The starting design is a nanobody of 125 residues, modelled against a bacterial methyltransferase small domain-containing protein with all three CDRs touching the target.

Target sequence: MSAEAGQGYTEDSLFDGALRCWQPRAGYRFSVDAVLLGHFSAPRPGDRILDLGAGCGIVSLILAYRWPEVRITALELQPELADLSRLNAEINGFSDRFSVITGDFGLIREQVAAGSFDWVFCNPPYRNPADGRVSTDAVQALARHELQADLPAVARAAAFALRNRGRAVFIYPASRLPGLIFTMKNHGLEPKRLQSIHSYPGGEGKLVLLEAVKGGGVEMKLLPPFSIYQEAGGVYTPAMATRYRK

Starting nanobody: EVQLVESGGGLVQPGGSLRLSCAASRFSFSNYYMYWVRQAPGKGLEWVSEIEQDGGSTKYPDSVKGRFTISRDNAKNTLYLQMNSLRPEDTAVYYCAAADNLSRSLLEGGEFDYRGQGTLVTVSS

The predicted pose of the binder on its target:
């Protein structure tokens, strides 16, 4: 991939410039959900991490930056995004421990060895274009290169890739939390940590972060709610702002 | 009370140009994805353009790509739409709309956090 900022790609940065990420100017672009996902869990040195549907690699980049001794495999269906993820790993100096597979996680058995990961992270596409409140063209034009999420397929891939007692981490719409929990448990991924994400205090939860353990026993911790903004129409909370700084 | 107030609509001949503005007040404009959407007579809402908080990404449907340009000035809390090579099918009420990071991530049928009252654009001989 050879591109310049200001043509088909932008160069964005996190952590006061310490982490650089190229992404398409149009098409798939990471959002606040990837930043939240990359900050939710704490892997240990030497842990092997699989990023399902990695896009430009932003969740993987955040994890690699925050945890210098982790090893990352990013799996992305679209060759252009996979190539961009490889570029992003290289420009940040992560190539020795950050590899990218161009592939379909529906065919995970052909992509990675069973039980070879300690962690799976996934930001599945969860937009619902079928509602009809905006024209079909508008909905389709806002859709991205993300996989059309089949949540059971994501759960199967995670369960296959994870070692026993390995952990899967998801970000997902709060309104669909019951389906997320049902699907994870159906595939042997027991929910252990749940956090609701709100635009501001006092608002309804809009997203959830969920960490589940393969072969885990019952009982889940419900974490304190996380707010993005201090109030409706306001600025980022200190907690949210900190996720962008060193 | 968030306000989004559109202006710049009017009657224009095919092939002409118009520049729409949307003045935003009483919210942190720079924290929002901004949109232009339109509604032609007897039709549903159609999105026309999206721009990221810092202007780093813009998006357009094929029907307007190459003819319309969205921009924003965060210092003035103002959103713009430059419309060139206008066609009769561009006739519609044009609305300015906003969504925060979480609302944008959900995109549940294009439910925006805020939408203005619109400005009419008529393209006719």
């Amino acid at each position: 991939m050879s591109a310049e900022a200001g043509q088909g790609y932008t160069e964005d940065s996190l952590f006061d410039g310490a982490l650089r990420c190229w992404q398409p100017r149009a098409g798939y672009r990471f959002s606040v959900d990837a930043v939240l996902l990359g900050h939710f869990s704490a892997p240990r040195p030497g842990d092997r991490i699989l990023d399902l549907g990695a896009g430009c690699g932003i969740v993987s980049l955040i994890l690699a930056y925050r945890w210098p001794e982790v090893r990352i495999t990013a799996l992305e269906l679209q060759p252009e995004l996979a190539d961009l993820s490889r570029l992003n790993a290289e420009i940040n100096g992560f190539s020795d421990r950050f590899s990218v597979i161009t592939g379909d996680f529906g065919l995970i058995r052909e992509q990675v060895a069973a039980g070879s990961f300690d962690w799976v992270f996934c930001n599945p596409p969860y937009r619902n274009p079928a509602d009809g409140r905006v024209s079909t063209d508008a909905v389709q034009a806002l859709a991205r290169h993300e996989l059309q999420a089949d949540l059971p397929a994501v759960a199967r891939a995670a369960a296959f890739a994870l070692r026993n007692r390995g952990r899967a981490v998801f970000i997902y719409p709060a309104s669909r939390l019951p389906g997320l929990i049902f699907t994870m448990k159906n595939h042997g991924l027991e929910p252990k940590r749940l956090q609701s994400i709100h635009s501001y205090p006092g608002g309804e939860g809009k997203l959830v972060l969920l960490e589940a353990v393969k072969g885990g026993g019952v009982e889940m911790k419900l974490l304190p709610p996380f707010s993005i903004y201090q109030e409706a129409g306001g600025v980022y909370t200190p907690a949210m702002a900190t996720r962008y700084r060193k | 009370e968030v306000q989004l107030v559109e202006s710049g609509g009017g009657l224009v001949q095919p092939g002409g140009s118009l520049r729409l503005s949307c003045a935003a007040s009483r919210f942190s404009f720079s924290n929002y994805y901004m949109y232009w959407v339109r509604q032609a007579p007897g039709k549903g809402l159609e999105w026309v353009s999206e721009i990221e908080q810092d202007g780093g990404s813009t998006k357009y449907p094929d029907s307007v790509k190459g003819r319309f340009t969205i921009s924003r000035d965060n210092a003035k809390n103002t959103l713009y739409l430059q419309m060139n090579s206008l066609r009769p099918e561009d006739t519609a009420v044009y609305y300015c709309a906003a969504a925060d990071n979480l609302s944008r991530s959900l995109l549940e049928g294009g439910e925006f956090d805020y939408r203005g009252q619109g400005t009419l654009v008529t393209v006719s001989s």

Residues are numbered sequentially along each chain, not by an antibody scheme. Every structure and outcome here is a computed prediction, plausible but not checked by experiment.

CDR1 lies against the target's Y229 and G233. CDR2 meets the target loop from R25 to R29, and the framework brushes its stretch from S135 to A141. CDR3 reaches the widest area, setting leucines against the target's strands and hydrogen bonding to residues around them.

What happens if we enlarge one of those leucines? The mutation is L106W, at a binder position that rests on the target's P173 and K206. The variant ranks lower than the start, which remains the current lead. It has no reliable pose, so we can only infer that tryptophan is too bulky here.

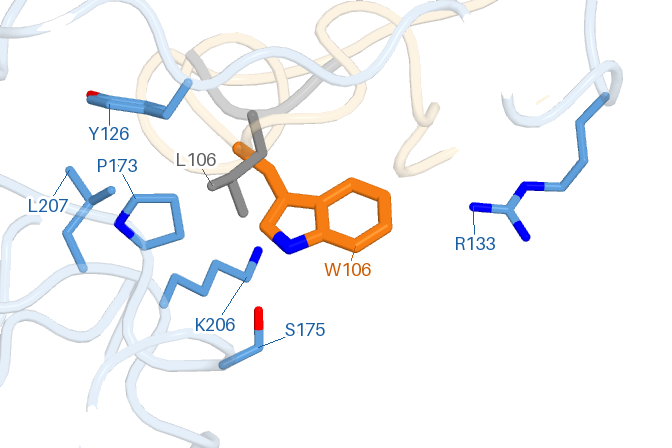
L106W laid onto the earlier pose near target Y126, P173, K206 and L207, with the old side chain gray, the new one orange and target residues blue. Throughout, dashed lines are the polar contacts of just the one model drawn; the text counts only contacts that most of the models share.

How does T58L+L102W fare? The binder's T58, in CDR2, only grazes target R25 and A26, while L102, in CDR3, nestles among target I197, H198, S199, K206, L207 and I228. The predicted effect is negative, and the pair is dropped. The binder cannot be placed with confidence. A site that surrounds leucine so closely may lack room for an indole, though T58L could share the blame.

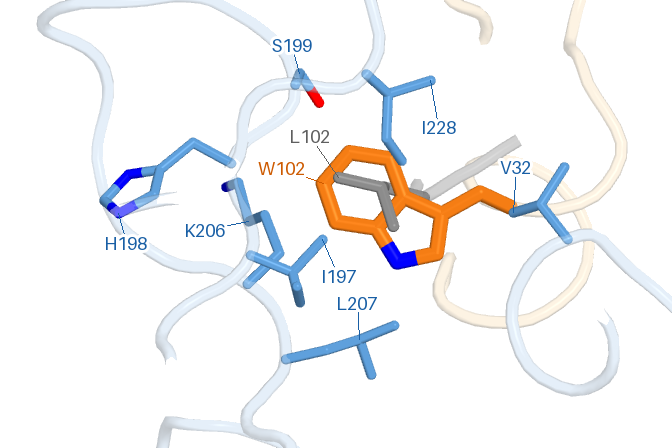
L102W among target I197, H198, K206, L207 and I228.

What if we remove bulk with N101G+Y114S? In CDR3, N101 leans on target V32 and hydrogen bonds to Y236, and Y114 just reaches target G233. Computed binding goes down, so the start stays. No dependable pose emerges. Glycine may loosen the loop, or losing the tyrosine ring may remove its support, and this trial cannot tell the two apart.

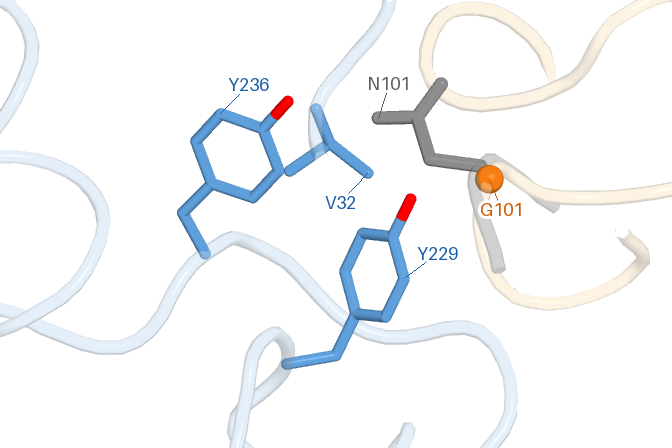
N101G laid onto the earlier pose beside target V32, Y229 and Y236.

What would you expect from L102I+L106Y? These are again the leucines lying against the target's strands, on a patch where both touch K206. The variant ranks worse and is set aside. Its placement is uncertain, but shape is a plausible cause: isoleucine branches closer to the backbone than leucine, and tyrosine, like tryptophan, brings a rigid ring. Either mutation could be responsible.

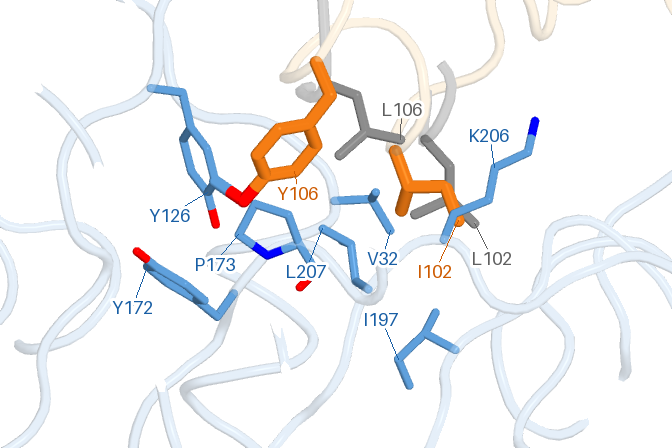
L102I+L106Y with target P173, I197, K206 and L207.

How about N101A alone, which removes the amide that bonds to target Y236 next to V32? It ranks higher and becomes the current lead. Alanine still touches V32, and its backbone now hydrogen bonds to target Y229. A methyl group seems to be enough for this spot. Glycine offers neither that methyl nor the same backbone restraint, which could explain the contrast, although it came with a second mutation.

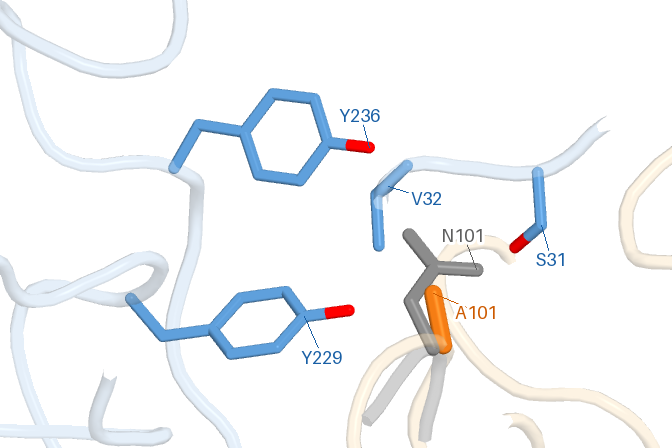
N101A near target V32, Y229 and Y236.

Where does S28I+G109D land? In CDR1, S28 hydrogen bonds to the backbone of target G233 through both its own backbone and its hydroxyl, while G109 in CDR3 skims target R133 and V134. The ranking is about the same, and neither mutation is kept. Isoleucine retains the backbone bond and lies against target G234 and V235, while aspartate hardly reaches R133. The added packing may simply offset the lost hydroxyl bond.

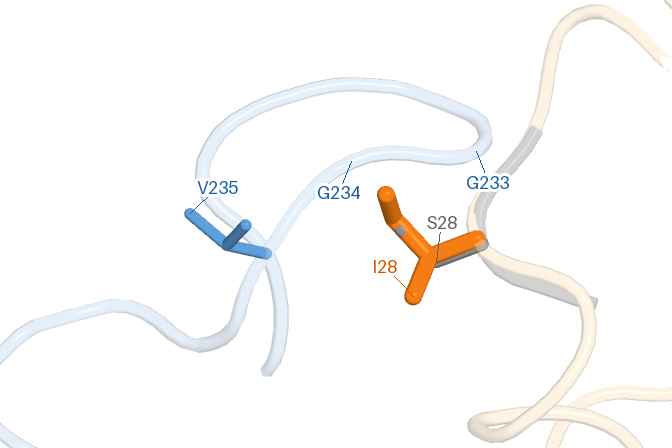
S28I alongside target G233, G234 and V235.

What does removing a positive charge with R104A do? In the current lead, this CDR3 arginine makes only glancing contact with target R127. Computed binding is essentially unchanged, so arginine stays. Alanine touches R127 just as lightly, suggesting that this side chain contributes little either way.

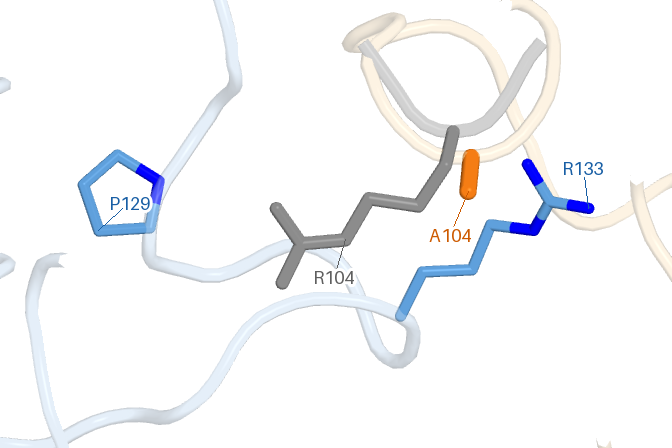
R104A with target P129 and R133.

What of S28V+Y114W? The binder's S28 has its hydrogen bonds to target G233, and Y114 sits at the fringe of target A232 and G233. The pair is computed to be favorable, and both mutations join N101A in the current lead. Valine keeps the backbone bond and meets target G234, while tryptophan settles against G233. Glycines leave a loop's backbone exposed, which probably suits nonpolar groups lying against it, but we cannot credit either mutation alone.

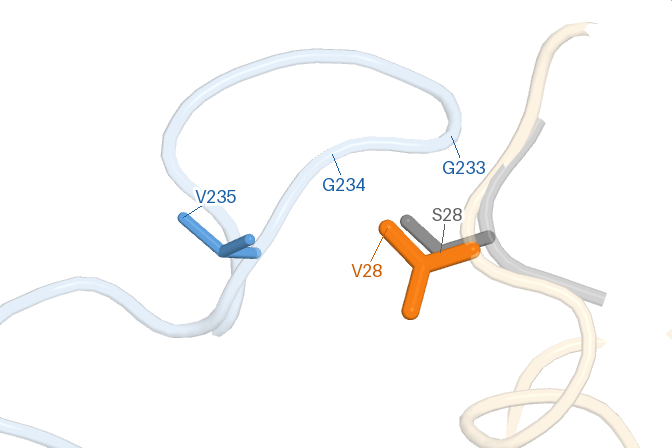
S28V beside target G233, G234 and V235.

How does CDR3 take S103D+S105T? Its S103 hydrogen bonds to target K206, and the backbone of S105 bonds to target R127. The predicted effect is roughly neutral, and the current lead stands. Aspartate forms a salt bridge with K206, and threonine bonds to target S31 while touching D33 and Y126. The pose shifts, with the binder's A101 regaining a backbone bond to target Y229. These contacts do not explain the flat result, though the cost of stripping water from polar groups may cancel their benefit.

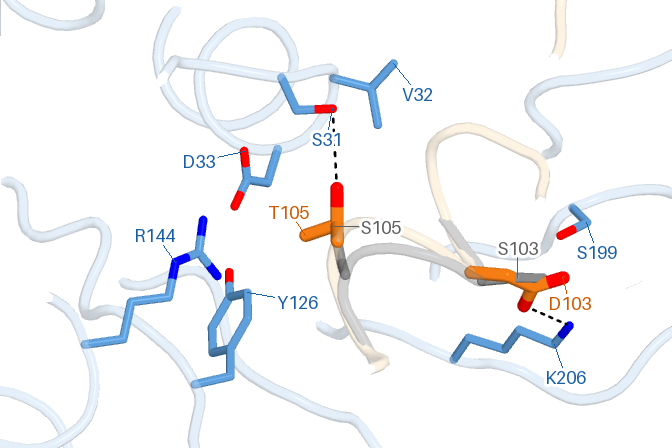
S103D+S105T with target S31, D33, Y126 and K206.

What follows from E52L in CDR2? The glutamate lies along target R29 and forms a salt bridge with it. Computed binding goes down sharply, and the mutation is discarded. There is no trustworthy pose to inspect, but leucine cannot pair with the arginine's charge, so an anchor has probably been lost.

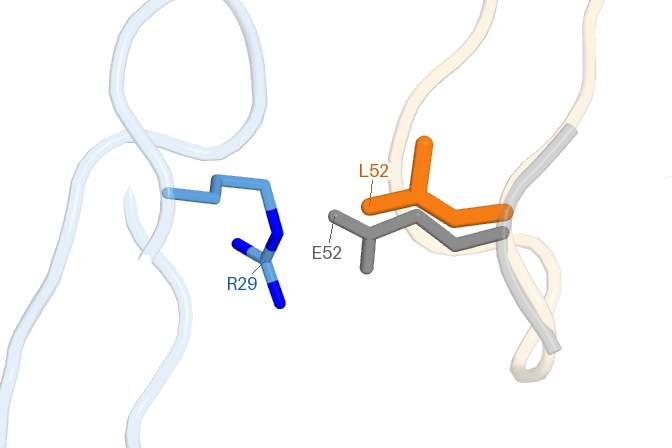
E52L next to target R29.

And S105L+G110M, both in CDR3? S105 bonds through its backbone to target R127, and G110 scarcely meets target V134. This variant ranks far higher, and both mutations enter the current lead. Leucine presses against target D33 and Y126, while methionine finds no lasting partner on the target. Covering the tyrosine ring with a larger nonpolar side chain than serine or threonine is an appealing explanation. Still, no trial separates the two mutations, and methionine could be shaping the loop.

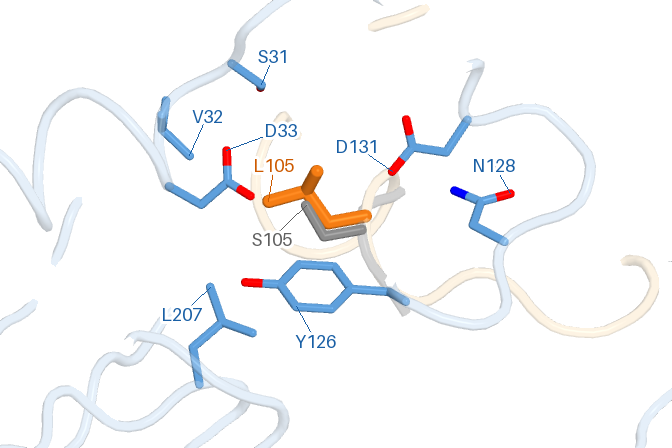
S105L near target S31, D33 and Y126.

What does L107W bring? This CDR3 leucine now only brushes target R127, N128 and P129. The variant ranks about level with the current lead and is not carried forward. Tryptophan just grazes R127. Elsewhere, the binder's L105 picks up contact with target S31, while its S103 loses the bond to target K206. The larger ring apparently has little to hold on to.

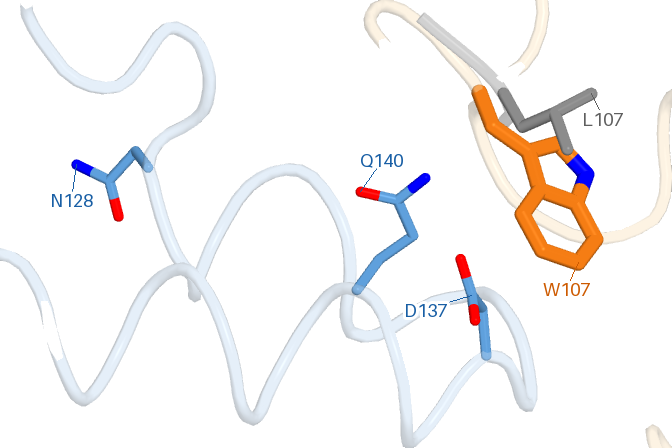
L107W with target N128, D137 and Q140.

What happens with F27L in CDR1, where the phenylalanine rests on target G233? Computed binding hardly moves, and phenylalanine remains. Leucine touches the same glycine, while the binder's N31 and Y32 rearrange their contacts with target Y229 and G234. Either hydrophobic side chain seems able to do this job.

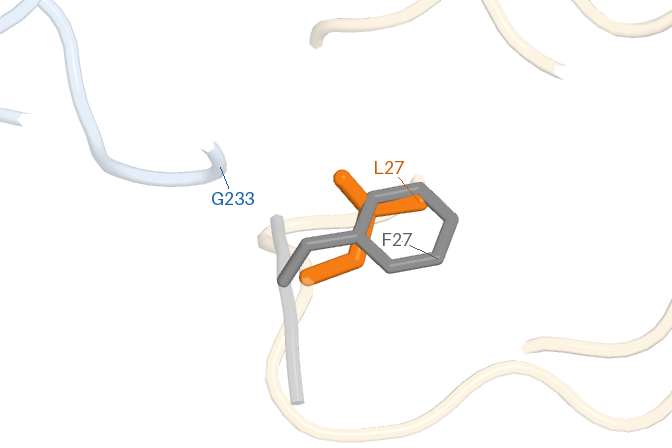
F27L against target G233.

How would you rank E52N+E108F? Both binder glutamates make salt bridges, E52 with target R29 and E108, in CDR3, with target R127. The pair is computed to be unfavorable and is left out. The pose shifts, asparagine barely reaches R29, and phenylalanine lies on target Y126 and R127. The new packing probably fails to repay the lost charge pairing. That agrees with E52L, although here the blame cannot be divided.

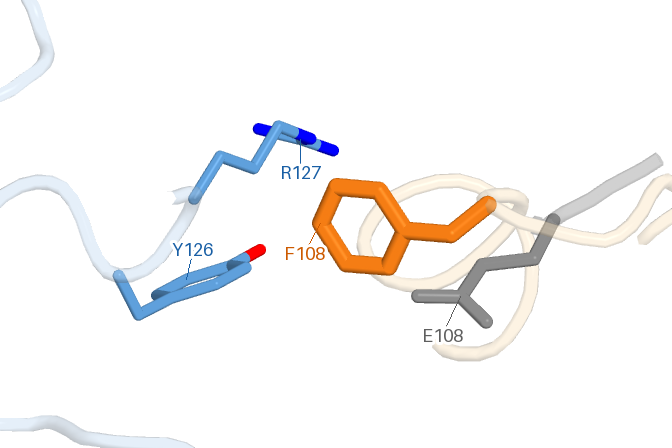
E108F beside target Y126 and R127.

The best design overall carries S28V+N101A+S105L+G110M+Y114W. It ranks far better than the start, and its interface is predicted with moderate confidence.

Final nanobody: EVQLVESGGGLVQPGGSLRLSCAASRFVFSNYYMYWVRQAPGKGLEWVSEIEQDGGSTKYPDSVKGRFTISRDNAKNTLYLQMNSLRPEDTAVYYCAAADALSRLLLEGMEFDWRGQGTLVTVSS

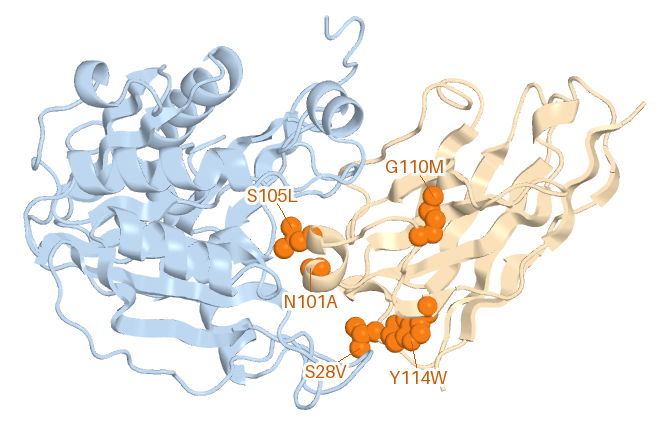
The whole final complex, with the target pale blue, the binder pale orange and the side chains that differ from the start as orange spheres.

So what does this target want from a binder? The predictions favor leucines at binder positions 102 and 106, against the strands around target K206 and L207, and a small alanine at 101 beside target V32. They favor leucine at 105 against target D33 and Y126, tested only alongside methionine at 110. Along the target's G233 loop, they favor valine at 28 together with tryptophan at 114, and accept phenylalanine or leucine at 27. The clearest preference for charge is glutamate at 52, facing target R29, with weaker evidence for glutamate at 108, facing R127.

They argue against removing the charge at 52 or putting an aromatic ring at 106. Less certainly, because these came in pairs, they disfavor reshaping 102 and stripping 101 and 114 down to glycine and serine. Trimming 104 or enlarging 107 brings no predicted gain.